A lone tryptophan sits on a helix of the target, a zinc finger DksA/TraR C4-type domain-containing protein from a Streptosporangiales bacterium, at one end of the stretch facing the starting nanobody. All structures and outcomes here are predicted; none is measured.

Target: MSTTQRPLPGTARSRAERLAALLPSLREQLEAQHAFRSEQLTKLDEERARLESAERQQVDAALADAARWALAEIDAALTRLTEGSYGTCDQCAGAIPLERLEVLPHTRYCPTCQQQQLLPET

Starting nanobody: QVQLVESGGGSVQAGGSLRLSCAASGQIYGTDAVGWFRQAPGKEREGVAALSIYTGRTYYADSVKGRFTVSLDNAKNTVYLQMNSLKPEDTALYYCAAVELGFYYGGGIRLILYWGQGTQVTVSA

This is the structural model for those sequences.
């Protein structure tokens, strides 16, 4: 005994609905990136304590600074997820494209506003 | 991959100034830092200065602090090293490098550096 139904035409989800469907995976990505950057920083600090190479002193400091910056941005993004403000550009208040969030879940800016920052991603 | 070309080296008398350029032909995203290094004849290569890509924070060897300044021009994909109050001991082959953290097989950590070819700086007394 089987019943066949024709599928209804698809319904478009709003951006808000599509973002909400992505949030669990975006949170998981942010948590994974946090763990990854925390491990990088720990291992870098251990290597720096063990090595006394003049060759690497400045670049190692710059790398540690980059890792700490990334952790702060990931924490800020996780806070935005918790507070419900995730996905809005900090500069123009416009919607950040969902495909940008899927690649750069920590981003604060839409592509246009990102180009106006001191060290933009491109 | 990033390709780097240094320029701006030359000969100057002590007390003079030079500005080195390091032009990147690719995108520098994914790079965590950019650094300047130097190697004098018969000596090991040493770090001179570095810049954190994401914050713009800079780091210098004690021997050059206050005399050298590193900067980045994103629009031109170029890193600069401004060298003032040059001394004969600054004579060296200068390299720039794009730097990122990587992992050894098996989960260790290592620096990955993309080097330029170098530019000679000679400072006469």
């Amino acid at each position: 005994m089987s019943t066949t139904q024709r599928p209804l035409p698809g319904t478009a989800r709003s951006r808000a609905e599509r973002l909400a469907a992505l949030l669990p995976s975006l949170r998981e990505q942010l948590e994974a990136q946090h763990a990854f950057r925390s491990e990088q920083l720990t291992k870098l600090d251990e290597e720096r304590a063990r090595l006394e190479s003049a060759e690497r002193q400045q670049v190692d400091a710059a790398l540690a600074d980059a890792a700490r910056w990334a952790l702060a941005e990931i924490d800020a993004a996780l806070t935005r997820l918790t507070e419900g403000s995730y996905g809005t550009c900090d500069q123009c208040a416009g919607a950040i494209p969902l495909e940008r969030l899927e690649v750069l879940p920590h981003t604060r800016y839409c592509p246009t506003c990102q180009q106006q920052q001191l060290l933009p991603e491109t | 991959q990033v390709q780097l070309v240094e320029s701006g080296g030359g000969s100057v008398q002590a007390g003079g100034s030079l500005r080195l350029s390091c032009a990147a032909s690719g995108q520098i995203y994914g790079t965590d830092a950019v650094g300047w290094f130097r190697q004098a004849p018969g000596k090991e290569r040493e770090g001179v200065a570095a810049l954190s890509i994401y914050t713009g924070r800079t780091y210098y060897a004690d021997s050059v602090k206050g005399r050298f300044t590193v900067s980045l021009d994103n629009a031109k994909n170029t890193v600069y090293l401004q060298m003032n109050s040059l001394k004969p001991e600054d004579t060296a082959l200068y390299y720039c490098a794009a730097v990122e953290l990587g992992f050894y097989y098996g989960g260790g950590i290592r620096l990955i550096l993309y080097w330029g070819q170098g530019t000679q700086v000679t400072v006469s007394a």

Numbering is sequential along each chain. Replacements are always in the nanobody, and each mutant is compared with the template, the best design so far.

## A50W

Ala50 in CDR2 rests against target Gln58 and Val59. With tryptophan here, predicted binding is weaker. No reliable complex emerges, perhaps because the indole is too bulky to lie against the helix.

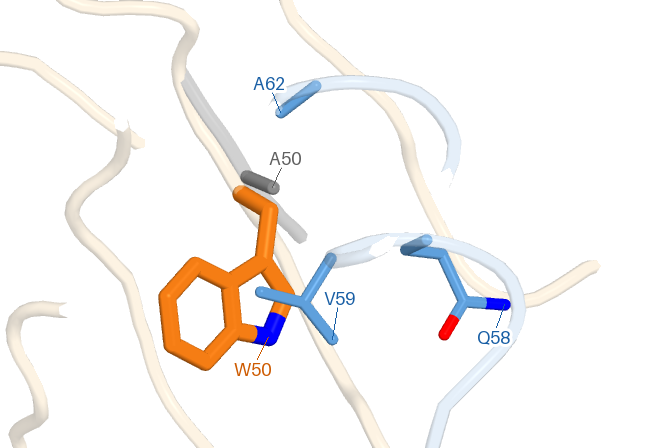
A50W beside target Gln58, Val59 and Ala62, with the old side chain gray, the new one orange and target residues blue. Here and below, any dashes link polar atoms that lie close in one sampled model; the text follows the consensus of the predictions, so the two can differ.

## L51F

Leu51 in CDR2 only grazes target Ala62. The mutant comes out far behind in the prediction, with no settled binding mode. So faint a contact does not explain the loss; the ring may disturb the nanobody's own packing.

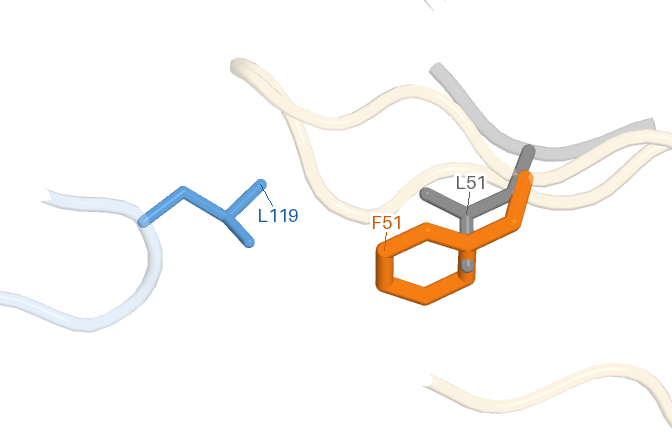
L51F overlaid on the template's pose, with target Leu119.

## S52A/Y54P/L101F/F103Y

In CDR2, Ser52 touches target Ala62 and hydrogen-bonds to Asp65, while Tyr54 meets target Ala66 and Trp69. In CDR3, Leu101 contacts target Gln40 and Leu63, and Phe103 lies against target Phe36. The modelled interface improves, and this mutant becomes the template.

All four positions keep their partners, although Ala52 cannot make the hydrogen bond. Phe101 also reaches target Leu44, binder Tyr59 now hydrogen-bonds to target Asp65, and binder Ile109 picks up target Glu39. Broader nonpolar contact may help, but no replacement can be credited alone.

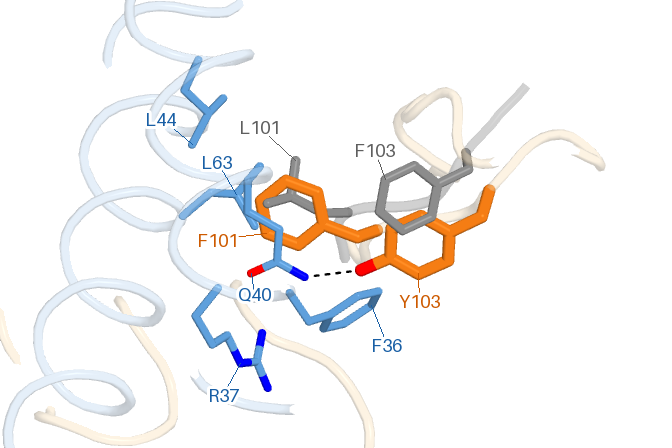
L101F/F103Y among target Phe36, Arg37, Gln40, Leu44 and Leu63.

## A50N

Ala50 still faces target Gln58 and Val59. Asparagine is predicted to impair binding severely, and the nanobody cannot be placed with confidence. A larger, polar amide probably fits poorly against valine, which offers no side-chain hydrogen bond.

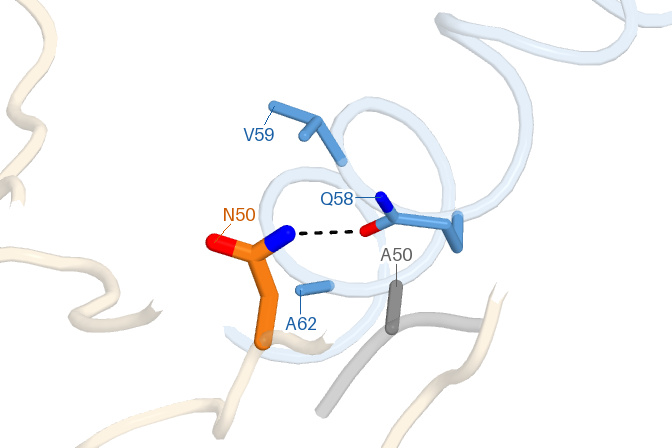
A50N with target Gln58, Val59 and Ala62.

## T55E/R57Y/F101I/L111F

In CDR2, Thr55 hydrogen-bonds to target Asp65 and touches Trp69, and Arg57 forms a salt bridge with the same aspartate. In CDR3, Phe101 meets target Gln40, Leu44 and Leu63, and Leu111 meets target Arg56 and Leu63. Predicted binding is much weaker, with no dependable pose. Removing a positive charge and adding a negative one beside the aspartate is a plausible cause, though the four effects are inseparable.

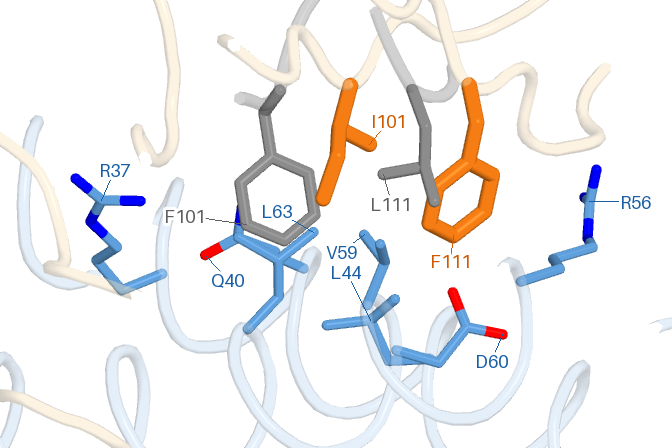
F101I/L111F near target Gln40, Leu44, Arg56 and Leu63.

## D32R/L111Y

Asp32 in CDR1 forms a salt bridge with target Arg37 and touches Leu63 and Ala66; binder Leu111 lies against target Arg56 and Leu63. The modelled interface deteriorates.

Arg32 now puts a positive charge near target Arg37, and binder Pro54 slips off target Ala66. Tyr111 contacts target Leu44 and Leu63 and hydrogen-bonds to Glu47. Trading attraction for repulsion likely outweighs whatever the tyrosine adds.

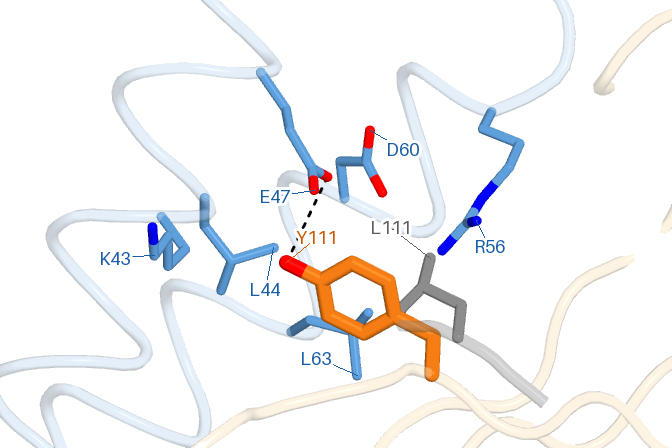
L111Y with target Leu44, Glu47, Arg56 and Leu63.

## Y59E/L111I

Tyr59 in CDR2 spans target Gln58, Ala61 and Ala62 and hydrogen-bonds to Asp65, while binder Leu111 touches target Arg56 and Leu63. This mutant is far less likely to bind, by the model, and its placement is uncertain. Glutamate probably sacrifices the ring's broad contact and repels the aspartate; the isoleucine may contribute too.

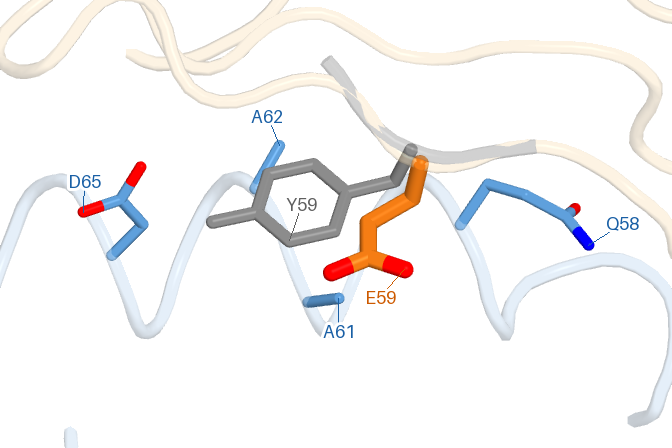
Y59E overlaid on the template's pose, with target Gln58, Ala61, Ala62 and Asp65.

## A33V

Ala33 in CDR1 sits against target Ala62 and Leu63. Predicted binding is stronger, and valine joins the template.

Val33 keeps both partners and adds target Val59, while binder Arg57 loses its close packing with target Asp65. As the only replacement, valine earns the credit: its two extra methyl groups appear to fill spare room over this nonpolar patch.

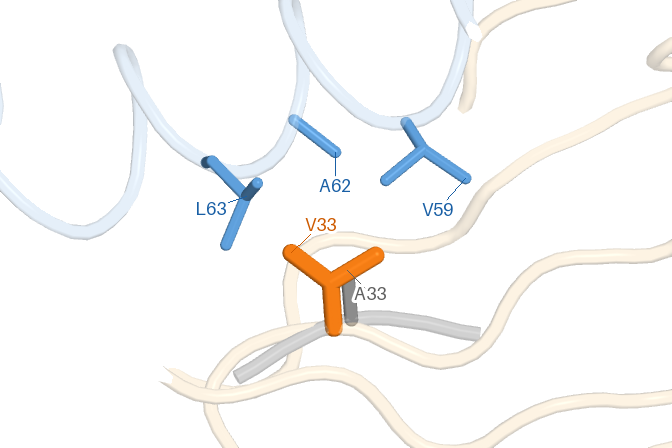
A33V against target Val59, Ala62 and Leu63.

## F101Q/Y103F

In this template's CDR3, Phe101 contacts target Phe36, Gln40, Leu44 and Leu63, and Tyr103 also leans on target Phe36. The pair comes out behind in the prediction.

Gln101 merely brushes target Arg37, Phe103 has no consistent partner, and binder Ile109 loses target Glu39. Since Phe103 reached the target in the starting design, losing the ring at position 101 seems the likelier cause.

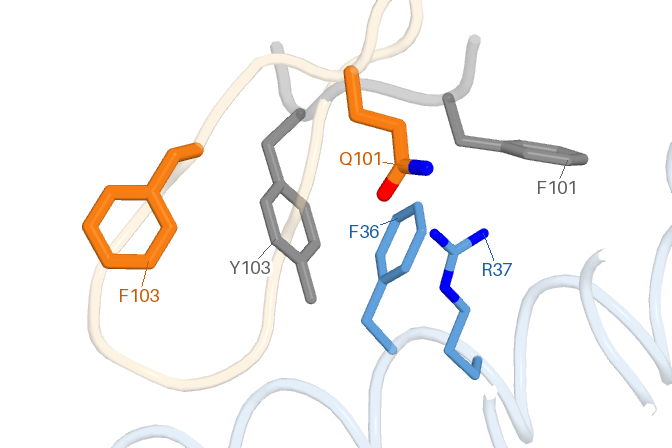
F101Q/Y103F near target Phe36 and Arg37, with the template overlaid on the new pose.

## A50G

This replacement removes the Ala50 methyl group beside target Gln58 and Val59. The modelled interface deteriorates sharply, leaving no convincing pose. Together with tryptophan and asparagine, glycine suggests a snug spot that needs a small nonpolar side chain.

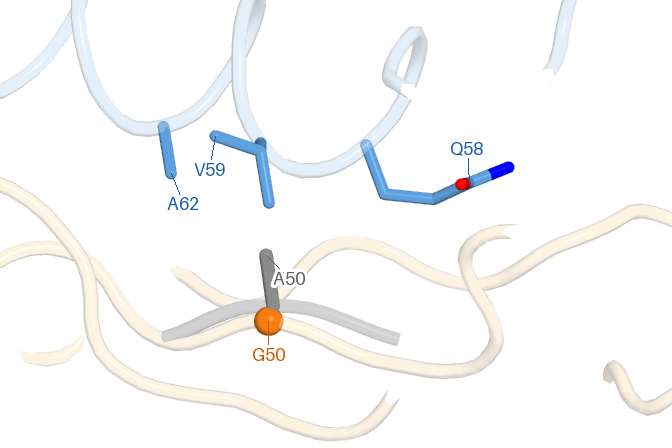
A50G overlaid on the template's pose, with target Gln58, Val59 and Ala62.

## V99R/I109V

In CDR3, Val99 touches target Val59 and Leu63, and Ile109 touches target Phe36, Glu39 and Gln40. Binding is predicted to be greatly impaired, and no trustworthy complex forms. A long, charged arginine on the nonpolar patch is the likelier culprit, although it is not tested alone.

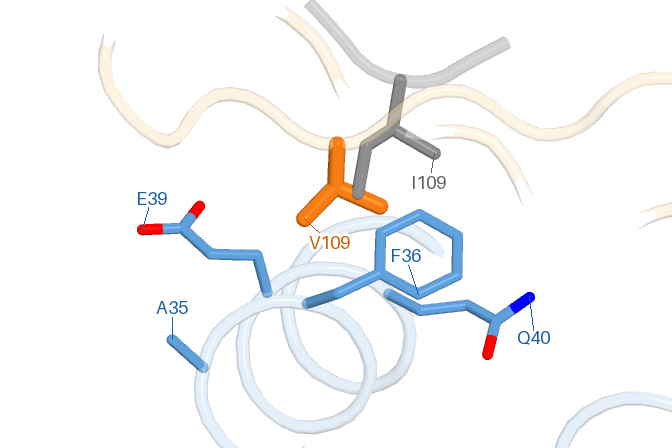
I109V beside target Ala35, Phe36, Glu39 and Gln40.

## V33M/P54K

Val33 covers target Val59, Ala62 and Leu63, while Pro54 in CDR2 meets target Ala66 and Trp69. The prediction puts this mutant far behind, without a clear pose. Methionine may overfill the space that valine fits, or lysine may loosen a loop that proline constrains.

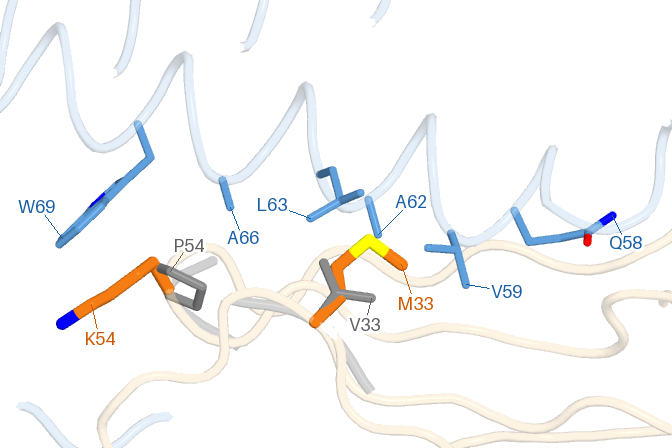
V33M/P54K overlaid on the template's pose, with target Val59, Ala62, Leu63, Ala66 and Trp69.

## A52L

Ala52 in CDR2 lies against target Ala62 and Asp65. Leucine makes predicted binding much weaker, and the docking becomes unreliable. Serine and alanine are both accommodated here, so leucine is probably too large for the gap.

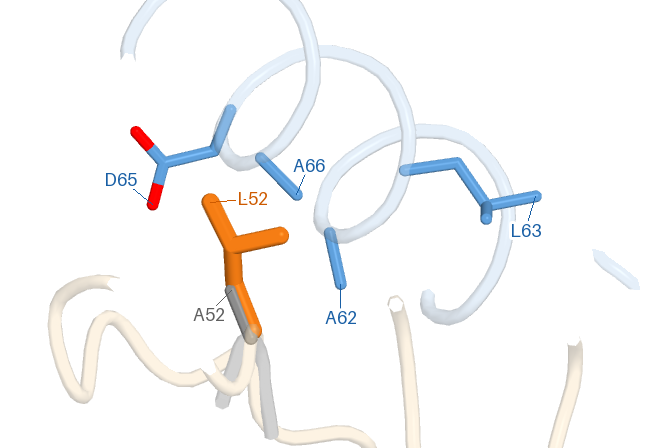
A52L overlaid on the template's pose, with target Ala62, Leu63, Asp65 and Ala66.

## G35W

Gly35, at the end of CDR1, makes only glancing contact with target Val59. By the model, the mutant is much less likely to bind. No stable arrangement is found; the indole may occupy space the target helix needs.

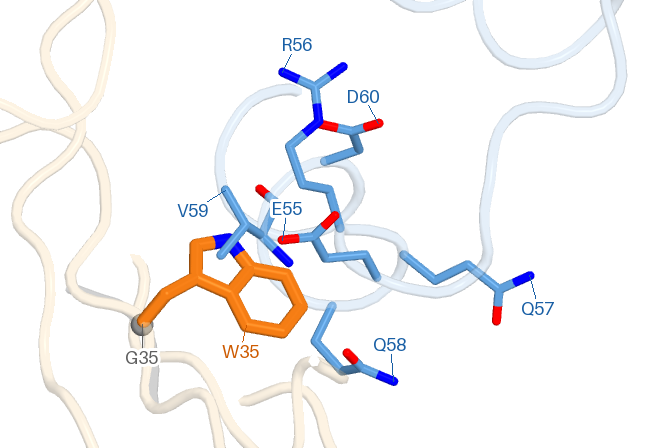
G35W overlaid on the template's pose, with target Glu55 through Asp60.

## G35N/L111G

Gly35 skims target Val59, and binder Leu111 contacts target Arg56 and Leu63. The modelled interface deteriorates badly, and the pose is unresolved. Asparagine may crowd position 35, as suspected for tryptophan, while glycine strips away the leucine's contact surface; either could be responsible.

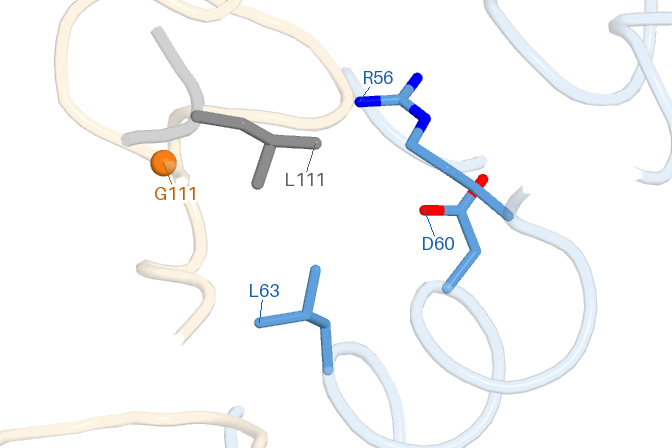
L111G overlaid on the template's pose, with target Arg56, Asp60 and Leu63.

## P54G/T55S/G102A/I109L

Pro54 touches target Ala66 and Trp69, and binder Thr55 meets target Trp69 and hydrogen-bonds to Asp65. In CDR3, Gly102 has no regular partner, and Ile109 meets target Phe36, Glu39 and Gln40. Predicted binding is far weaker, with no credible complex. The contacts single out no cause, though removing a proline and exchanging glycines could reshape both loops.

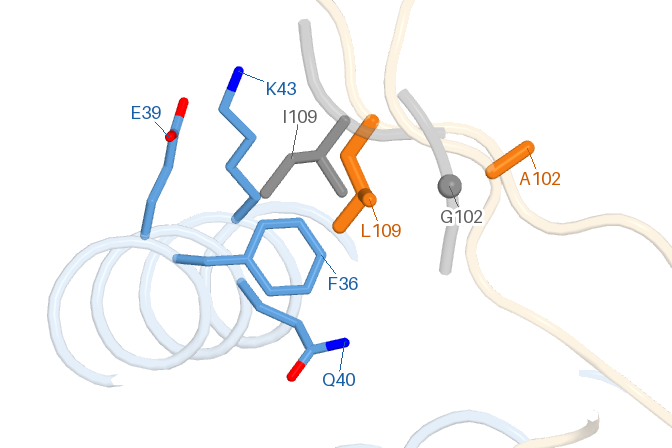
G102A/I109L near target Phe36, Glu39, Gln40 and Lys43.

## I109P/L111Q

In CDR3, Ile109 lies on target Phe36, Glu39 and Gln40, and Leu111 on target Arg56 and Leu63. The mutant comes out ahead in the prediction and becomes the template.

The pose shifts. Pro109 settles against target Ala32, Gln33 and Phe36, while Gln111 touches target Phe36 and hydrogen-bonds to Gln40. Binder Phe101 exchanges target Gln40 and Leu44 for Gln33 and Arg37. Binder Arg57 regains its packing with target Asp65, and binder Val99 loses target Val59. Proline may stiffen the loop around the target's phenylalanine while glutamine supplies a polar partner, but neither is tested separately.

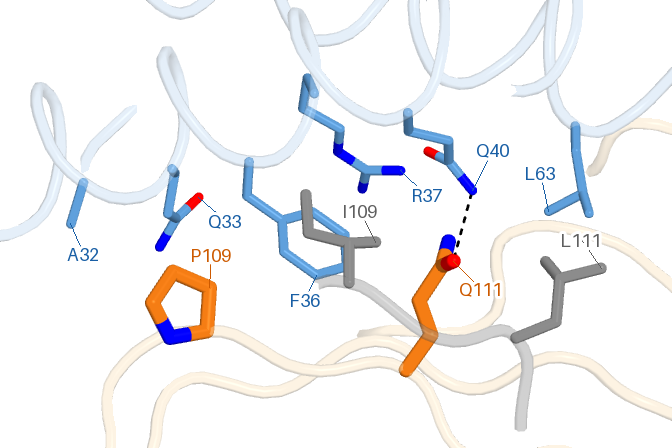
I109P/L111Q with target Ala32, Gln33, Phe36 and Gln40, the previous template overlaid on the new pose.

## What the predictions favor

The best design carries A33V/S52A/Y54P/L101F/F103Y/I109P/L111Q. Its predicted binding is much stronger than that of the starting nanobody, and its interface is modelled with confidence.

Final nanobody: QVQLVESGGGSVQAGGSLRLSCAASGQIYGTDVVGWFRQAPGKEREGVAALAIPTGRTYYADSVKGRFTVSLDNAKNTVYLQMNSLKPEDTALYYCAAVEFGYYYGGGPRQILYWGQGTQVTVSA

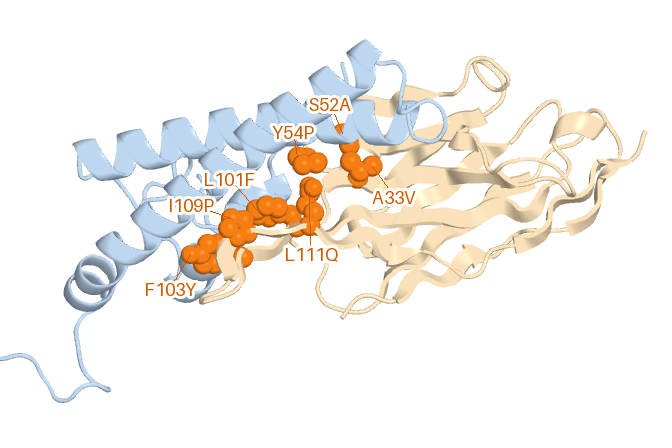
The final complex, with the target pale blue, the binder pale orange and side chains that differ from the start as orange spheres.

Over target Val59, Ala62 and Leu63, the predictions favor compact nonpolar side chains: binder Val33, Ala50, Ala52 and Val99, with Gly35 left unchanged. Around this core, the favored design pairs binder Asp32 with target Arg37, and binder Thr55 and Arg57 with target Asp65. Binder Tyr59 lies along the helix, and Pro54 meets target Trp69. Framework Phe37, Arg45 and Gly47 contact target Glu55, though none is varied.

In CDR3, the preferred combination surrounds target Phe36 with aromatic Phe101, rigid Pro109 and polar Gln111, which also hydrogen-bonds to target Gln40. Binder Tyr103 extends to target Gln29.

Single replacements argue against bulky side chains at binder positions 35, 50 and 52, phenylalanine at 51, and asparagine or glycine at 50. Less certainly, because they come in combinations, the predictions disfavor charge in the nonpolar core, like charges beside target Arg37 or Asp65, and loss of the ring at binder position 101.